# Substitutions in a minibinder against PhnG

The target was the phosphonate C-P lyase system protein PhnG from Bacillota.

Target sequence: MNEEHLRTILHRVNNGILSQLARSVLAASPEVRVIKPPQVGLVMMQARETVENEPFNLGEVLVTECTVALGEATGWGCCLGDDPERAYHLAVLDLALHLGVGPVDGIRAALLAEEERILREDGAEFANIARSRVQFEVLG

Starting binder: GSAGIDIEIVVEGRSGPHARQIRQVVRSTIGRDLRLISDAAAALLDSDDDDDEEDIRRRLRILAFKLFGQLVRDPERFFRRLERLFDRIKDAD

Structure prediction before any mutation:
């Protein structure tokens, strides 16, 4: 399991599980510092229709970011919405996975268990999308 | 199909790597919802029946409502902009 795959899982992990994992890292590494506290920003959501390829601004998405450090290494957390605690916990786990410190084997095991839940959710959503597409085509 | 809309996230004021990761976070979190909007836009372009078009727009309102609490502080504006986009798509055809 590579680092990019783990980050994909992390962004969909339940907050309770995420908090538990982050606290285990902090207990093992109390020297972790916040260097950029959680802060909410905006990013633009744009649509581009295929005929004229002209951008259309739909609105702004809220993003919360946080940066932590241990020694010279940093961890960066980012999530949708105004969720400072989640951004902080994501930064802590990003740091731990980069350094290979703290209870990393336990973290990987917990993420693998969460991956199973995520795959079940994606399978159910795909079935719903397929039914909706077939229904639209029949009606049209 | 190729007809419809592509939705993307424009990230300004961040480094290249952070901008890429923010786009990945959006994809991981609400990518399915954004694809449903794109698929509905394609279905709207293929519709030639007023009742079918109204059903598609109703389903889009339900989807947009589900996204309001997670995405922006102005959900009514997001909904109005989404409706304007669909009006533009139908008029452009």
């Amino acid at each position: 399991m590579n680092e990019e795959h783990l980050r994909t899982i992390l962004h969909r992990v339940n907050n309770g599980i995420l908090s538990q994992l982050a606290r285990s890292v902090l207990a093992a590494s109390p020297e972790v510092r916040v260097i950029k506290p959680p802060q909410v920003g905006l990013v633009m959501m744009q649509a581009r229709e295929t005929v004229e390829n002209e951008p259309f601004n739909l609105g702004e998405v809220l993003v919360t970011e946080c940066t932590v450090a241990l020694g010279e290494a940093t961890g960066w957390g980012c999530c949708l919405g105004d969720d400072p605690e989640r951004a902080y916990h994501l930064a802590v786990l990003d740091l731990a996975l980069h350094l290979g410190v703290g209870p990393v084997d336990g973290i990987r095991a917990a993420l693998l268990a969460e991956e199973e839940r995520i795959l079940r959710e994606d399978g159910a959503e795909f079935a719903n999308i397929a039914r909706s597409r077939v229904q639209f085509e029949v009606l049209g | 199909g190729s007809a419809g809309i592509d939705i993307e996230i424009v990230v300004e004021g961040r480094s290249g790597p952070h901008a890429r990761q923010i786009r990945q976070v959006v994809r991981s979190t609400i990518g399915r919802d954004l694809r449903l909007i794109s698929d509905a836009a394609a279905a709207l372009l293929d519709s030639d029946d007023d009742d079918d078009e109204e059903d598609i727009r109703r389903r889009l309102r339900i989807l947009a409502f589900k996204l309001f609490g997670q995405l922006v502080r102005d959900p009514e504006r997001f909904f109005r902009r989404l409706e304007r986009l669909f009006d533009r798509i139908k008029d452009a055809d």

All structures and binding changes described here were computed, not measured.

## 1. E8G, V10I, D52I, L82D

On the binder's first strand, E8 formed a salt bridge with target R48 and V10 lay against Q46. Loop residue D52 had no lasting contact, and L82 in helix 3 grazed target L58.

The predicted verdict on binding was strongly unfavorable, so the starting design stayed. I10 added contact with target M44, but G8 lost the salt bridge, and neither I52 nor D82 engaged. Flexible glycine in a strand and a charge near L58 were both plausible culprits.

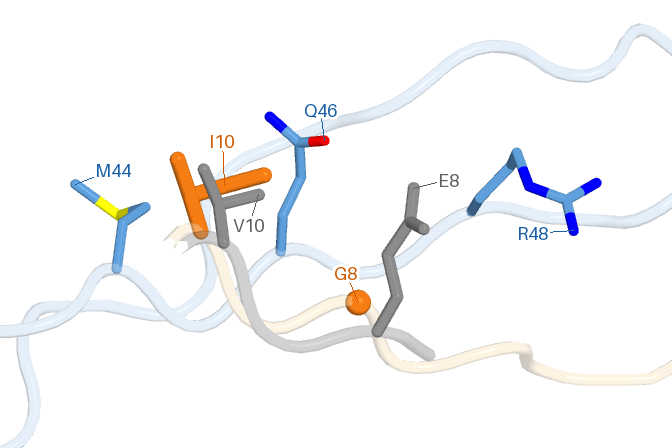
Binder V10I and E8G beside target M44, Q46 and R48, with old side chains gray, new ones orange and target residues blue. These views use one predicted model apiece and draw its polar contacts as dashes; the text follows the consensus of the predictions, so the two can differ.

## 2. Q21Y

Q21, in binder helix 1, rested against target W76.

With Q21Y, the binder was expected to bind about as before, and the substitution was not kept. The tyrosine spread across target H11, W76, G77 and C78 and hydrogen-bonded to the backbone, but other helix 1 contacts vanished, perhaps cancelling the benefit.

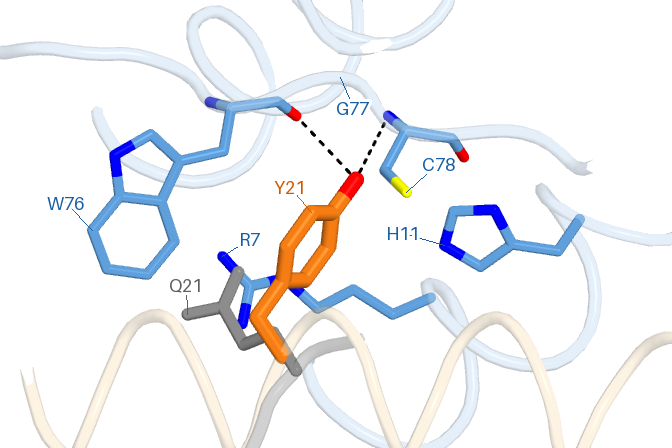
Q21Y with target H11, W76, G77 and C78.

## 3. H18E, Q21F, I22V, R81N

Binder H18, Q21 and I22 all touched target W76. R81, in helix 3, lay on target F56 and L58 and hydrogen-bonded to the N57 backbone.

Once these were introduced, the modelled interaction persisted almost unaltered, and none was kept. E18 paired with target K36, F21 covered much the same patch as tyrosine, V22 moved to C78, and N81 bonded to the L58 backbone. Lost strand contacts with target M45 may have offset these additions.

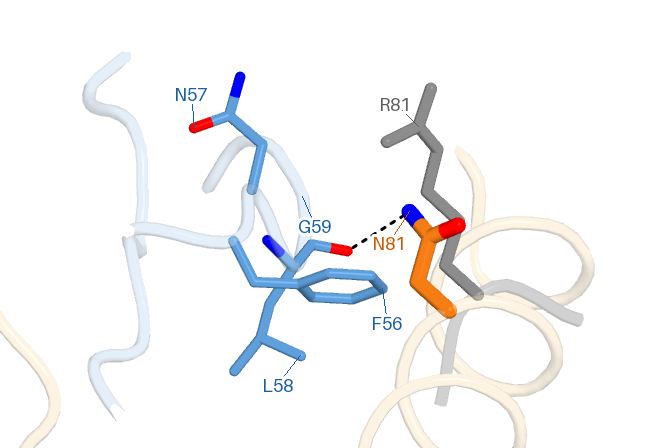
R81N with target F56, N57 and L58.

## 4. I9T

Binder strand residue I9 nestled against target V43 and M45.

I9T was a predicted non-event for binding and was set aside. Threonine retained only V43, suggesting that a smaller branched side chain could suffice here.

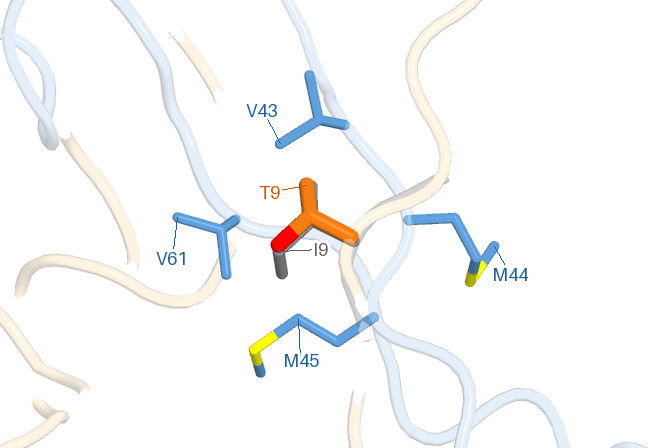
I9T with target V43 and M45.

## 5. V25L

V25, in binder helix 1, contacted target H11, C78 and C79.

Per the model, binding moved neither clearly up nor down, so valine stayed. Leucine also reached target L80, so the site apparently had room for more bulk without rewarding it.

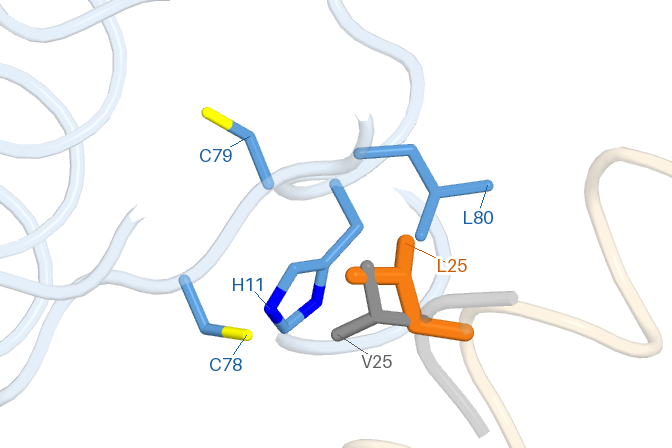
V25L with target H11, C78, C79 and L80.

## 6. I7L

Binder strand residue I7 sat against target M45.

In a word, the prediction was better, and this variant became the best design so far. L7 only brushed target M45 and Q46, which did not explain the gain. Elsewhere, binder V25 reached target L80 and I89 reached E49, hinting at a subtle reseating.

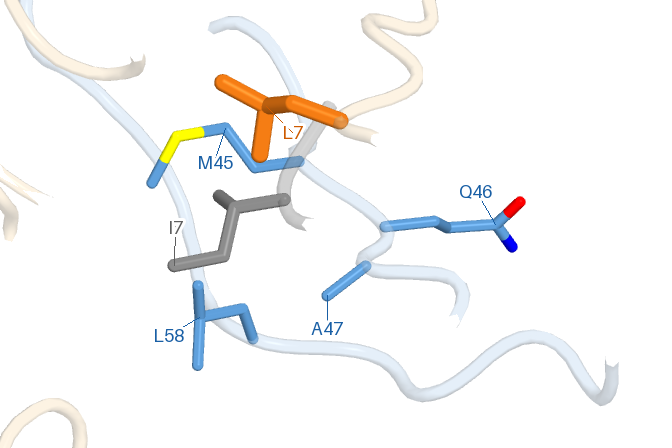
I7L with target M45, Q46 and A47.

## 7. D39N

In the best design so far, D39 of binder helix 1 had no persistent target contact.

The computed verdict was neutral, and D39N was dropped. Asparagine merely skimmed target I129, consistent with a peripheral position whose charge mattered little.

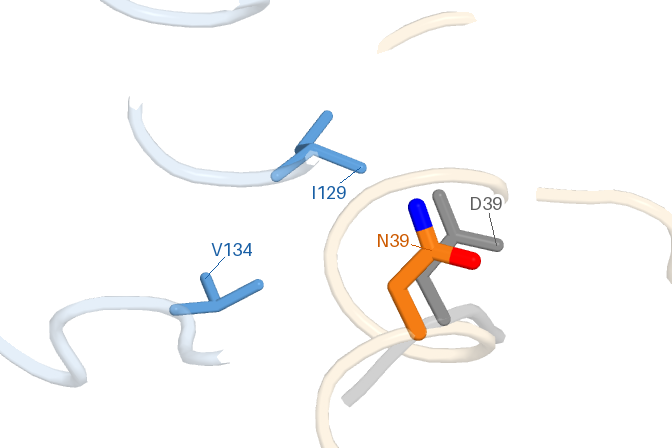
D39N near target I129 and V134, with the old binder laid onto the new pose.

## 8. D6I, L7K, R84Q, R88Y

Binder D6 paired its backbone with target R48, and L7 grazed M45 and Q46. In helix 3, R84 brushed target F56 and R88 formed a salt bridge with E49.

With these substitutions, the binder was expected to bind less avidly, and they were discarded. Q84 lay on target F56, Y88 on E49 and I6 on A47. K7 now paired with the R48 backbone, and binder E8 left Q46. This slip in strand register, or the lost salt bridge, probably contributed.

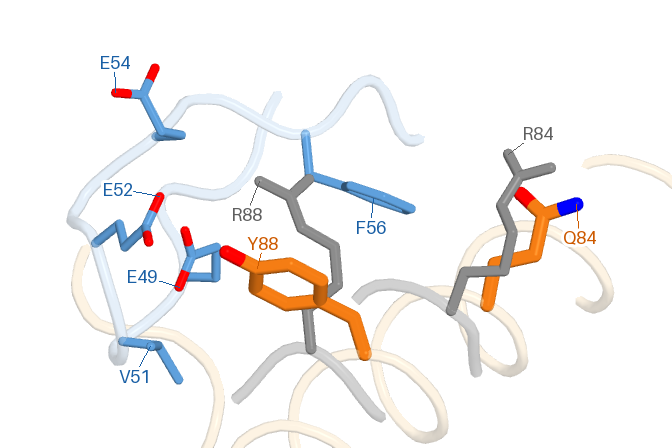
R88Y and R84Q with target E49 and F56.

## 9. L85Y

L85, in binder helix 3, leaned on target F56.

Once L85Y was introduced, the predicted interaction weakened, so leucine stayed. Tyrosine touched both F56 and E49, while binder I89 lost its contact with E49. The larger ring may have crowded its neighbor away.

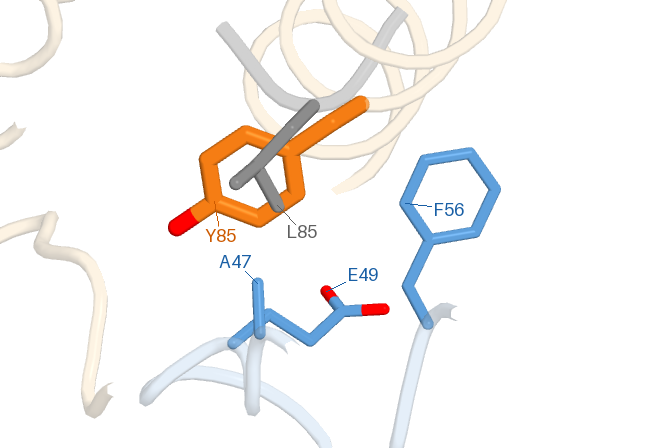
L85Y with target A47, E49 and F56.

## 10. I5N

I5, early in the binder's strand, lay against target A47.

I5N came out as a large predicted loss and was rejected. Asparagine only grazed target T50 and V51, and the strand slid by two residues: binder E8 paired with R48, V10 with Q46 and E12 with M44. The hydrophobic isoleucine had probably helped hold the register.

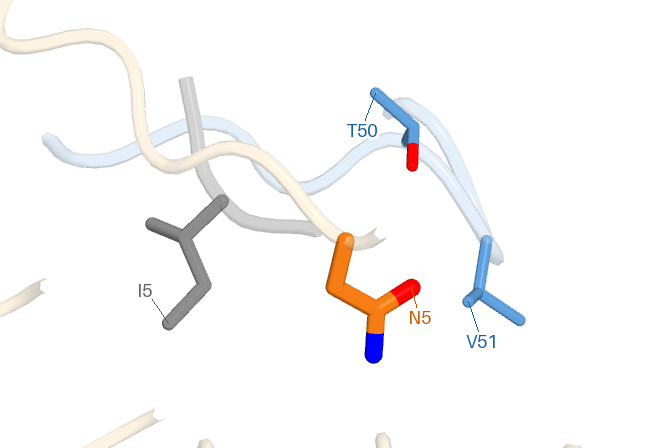
I5N near target T50 and V51, with the old binder laid onto the new pose.

## 11. I22K, L34E, L44M, L63E

Binder I22 touched target W76. L34 and L44 in helix 1 and L63 in helix 2 made no consistent target contacts.

Per the model, binding moved sharply downward, and nothing was kept. The variant could not be placed reliably on the target, leaving no contacts to interpret. Charging three hydrophobic positions may have disrupted the interface or the binder's own core.

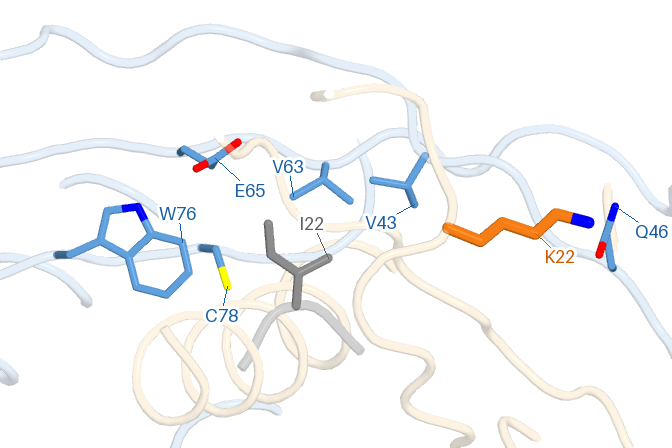
I22K near target V43, W76 and C78, with the variant laid onto the earlier design's pose.

## 12. A3V

A3, in the binder's opening loop, lightly touched target T50 and V51.

The prediction, in a word, was neutral, so alanine stayed. Valine settled against V51, but a small contact near the chain's end probably counted for little.

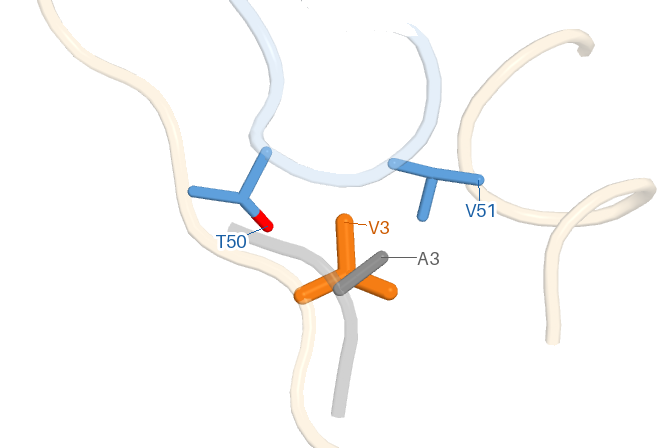
A3V with target T50 and V51.

## 13. D6N

Binder strand residue D6 made a backbone hydrogen bond with target R48.

The predicted verdict was unfavorable, and D6N was discarded. The bond survived, though binder V25 lost target L80. These contacts explained little; removing a negative charge near R48 was one possible cause.

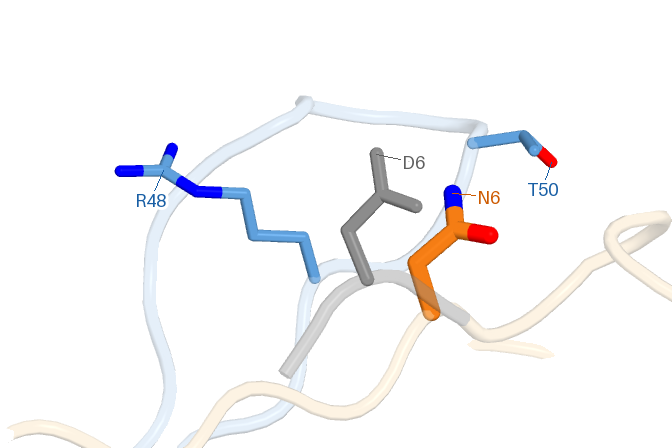
D6N with target R48 and T50.

## 14. Q21P, V25M, S28A, F78R

In binder helix 1, Q21 touched target W76, V25 touched H11 and L80, and S28 grazed H11. F78, in helix 3, covered target M45 and L58.

With these substitutions, the binder was expected to bind far less avidly, and the variant was rejected. P21 retained target W76, M25 added V63, C78 and C79, and A28 met T8. R78 gave up the hydrophobic patch for G59 and a salt bridge with E60. That trade, or proline straining the helix, could have accounted for the loss.

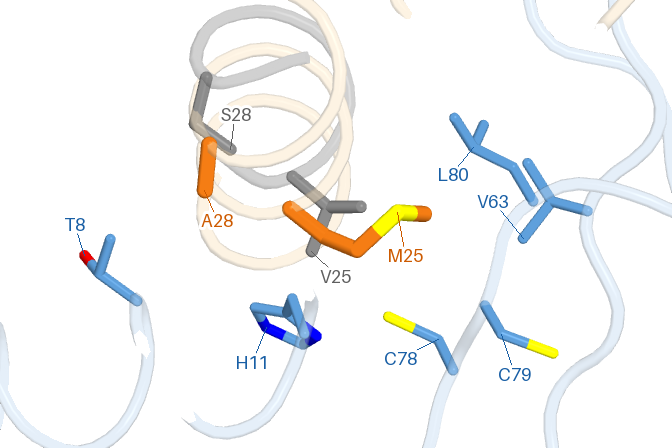
V25M and S28A with target T8, H11, V63, C78, C79 and L80.

## 15. V10K, Q21Y, V25M, I89L

Binder V10 paired with the target M44 backbone and touched Q46. Q21 lay on target W76, V25 on H11 and L80, and I89, in helix 3, on E49.

Once these were introduced, the predicted interaction strengthened, and all four joined L7 in the best design so far. K10 kept its backbone bond and lay along M44, while L89 stayed on E49. Y21 touched target R7, W76 and C78, and M25 spanned H11, V63 and C78 through L80.

Fuller coverage of this largely nonpolar surface may have helped, but no single substitution could take credit. Q21Y alone had been neutral, and V25M had also appeared in the unsuccessful variant 14.

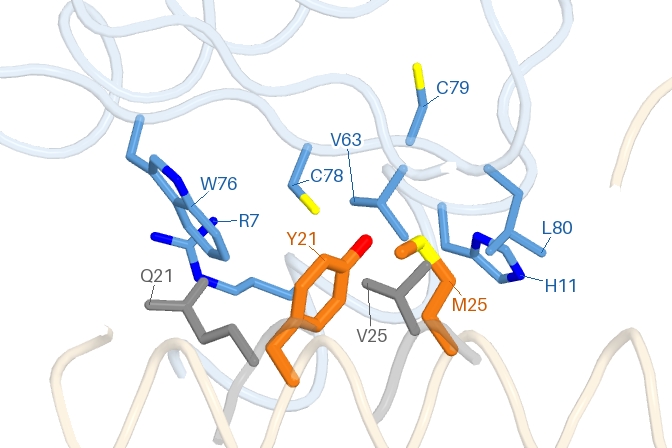
V25M and Q21Y with target R7, H11, V63, W76, C78 and L80.

## 16. L82A

L82, in binder helix 3, pressed against target L58.

L82A was a predicted loss for binding, so leucine stayed. Alanine scarcely reached L58, suggesting a need for hydrophobic bulk, which aspartate had also failed to supply in variant 1.

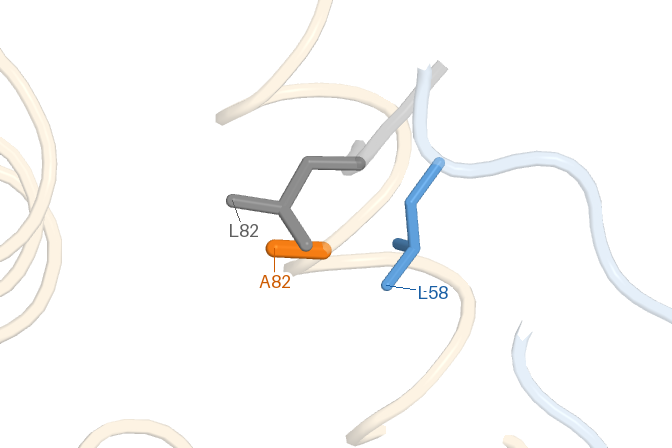
L82A with target L58.

## 17. G4H, D6E, E8Q, R81W

Binder G4, D6 and E8 paired with the backbone of target T50, R48 and Q46, respectively. E8 also formed a salt bridge with R48, and R81 lay on target F56 and L58.

Per the model, binding moved steeply downward, and none was kept. The pose shifted: H4 touched target Q135, W81 added A47, and E6 approached the like-charged E137. Q8 lost the salt bridge, as G8 had. Repulsion and lost charge pairing were plausible causes, though neither was isolated.

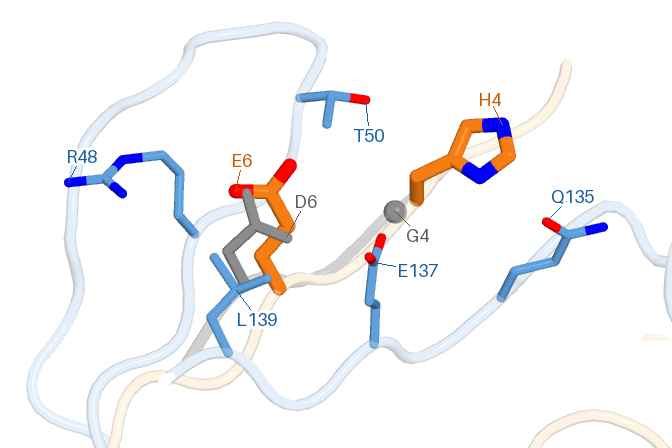
D6E and G4H with target R48, T50, Q135, E137 and L139.

## The best design and what the target favors

Variant 15 was the best overall, carrying I7L, V10K, Q21Y, V25M and I89L. It had a confidently modelled interface and was predicted to bind better than the start.

Final binder: GSAGIDLEIKVEGRSGPHARYIRQMVRSTIGRDLRLISDAAAALLDSDDDDDEEDIRRRLRILAFKLFGQLVRDPERFFRRLERLFDRLKDAD

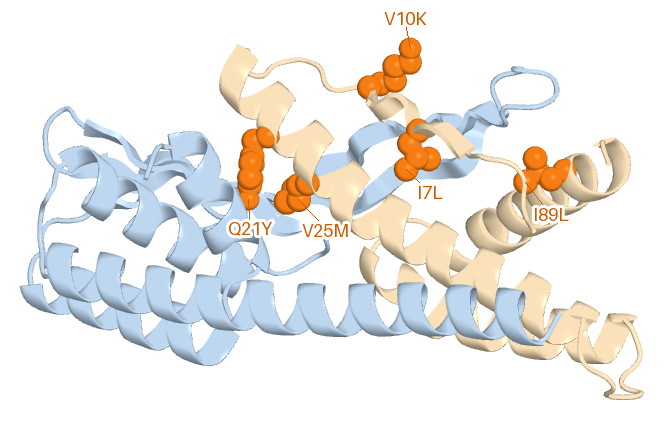
The final complex, with the target pale blue, the binder pale orange and side chains differing from the start shown as orange spheres.

The predictions favored a binder strand paired in register with target M44, Q46, R48 and T50 through positions 10, 8, 6 and 4. They favored hydrophobic I5 and L7, aspartate at 6 and, less certainly, glutamate at 8 facing R48.

On helix 1, the best combination placed aromatic Y21 and nonpolar I22 over target W76 and C78, with flexible M25 reaching V63 and L80. Helix 3 did best with hydrophobic F78 and L82 on target L58, and leucine rather than tyrosine at 85 against F56. Positions 3, 9 and 39 tolerated the modest changes tried.

The predictions argued against a polar residue at 5, shrinking 82 or removing the charge at 6. Evidence from combined substitutions also cautioned against glycine within the strand, proline within helix 1 and charges at hydrophobic positions.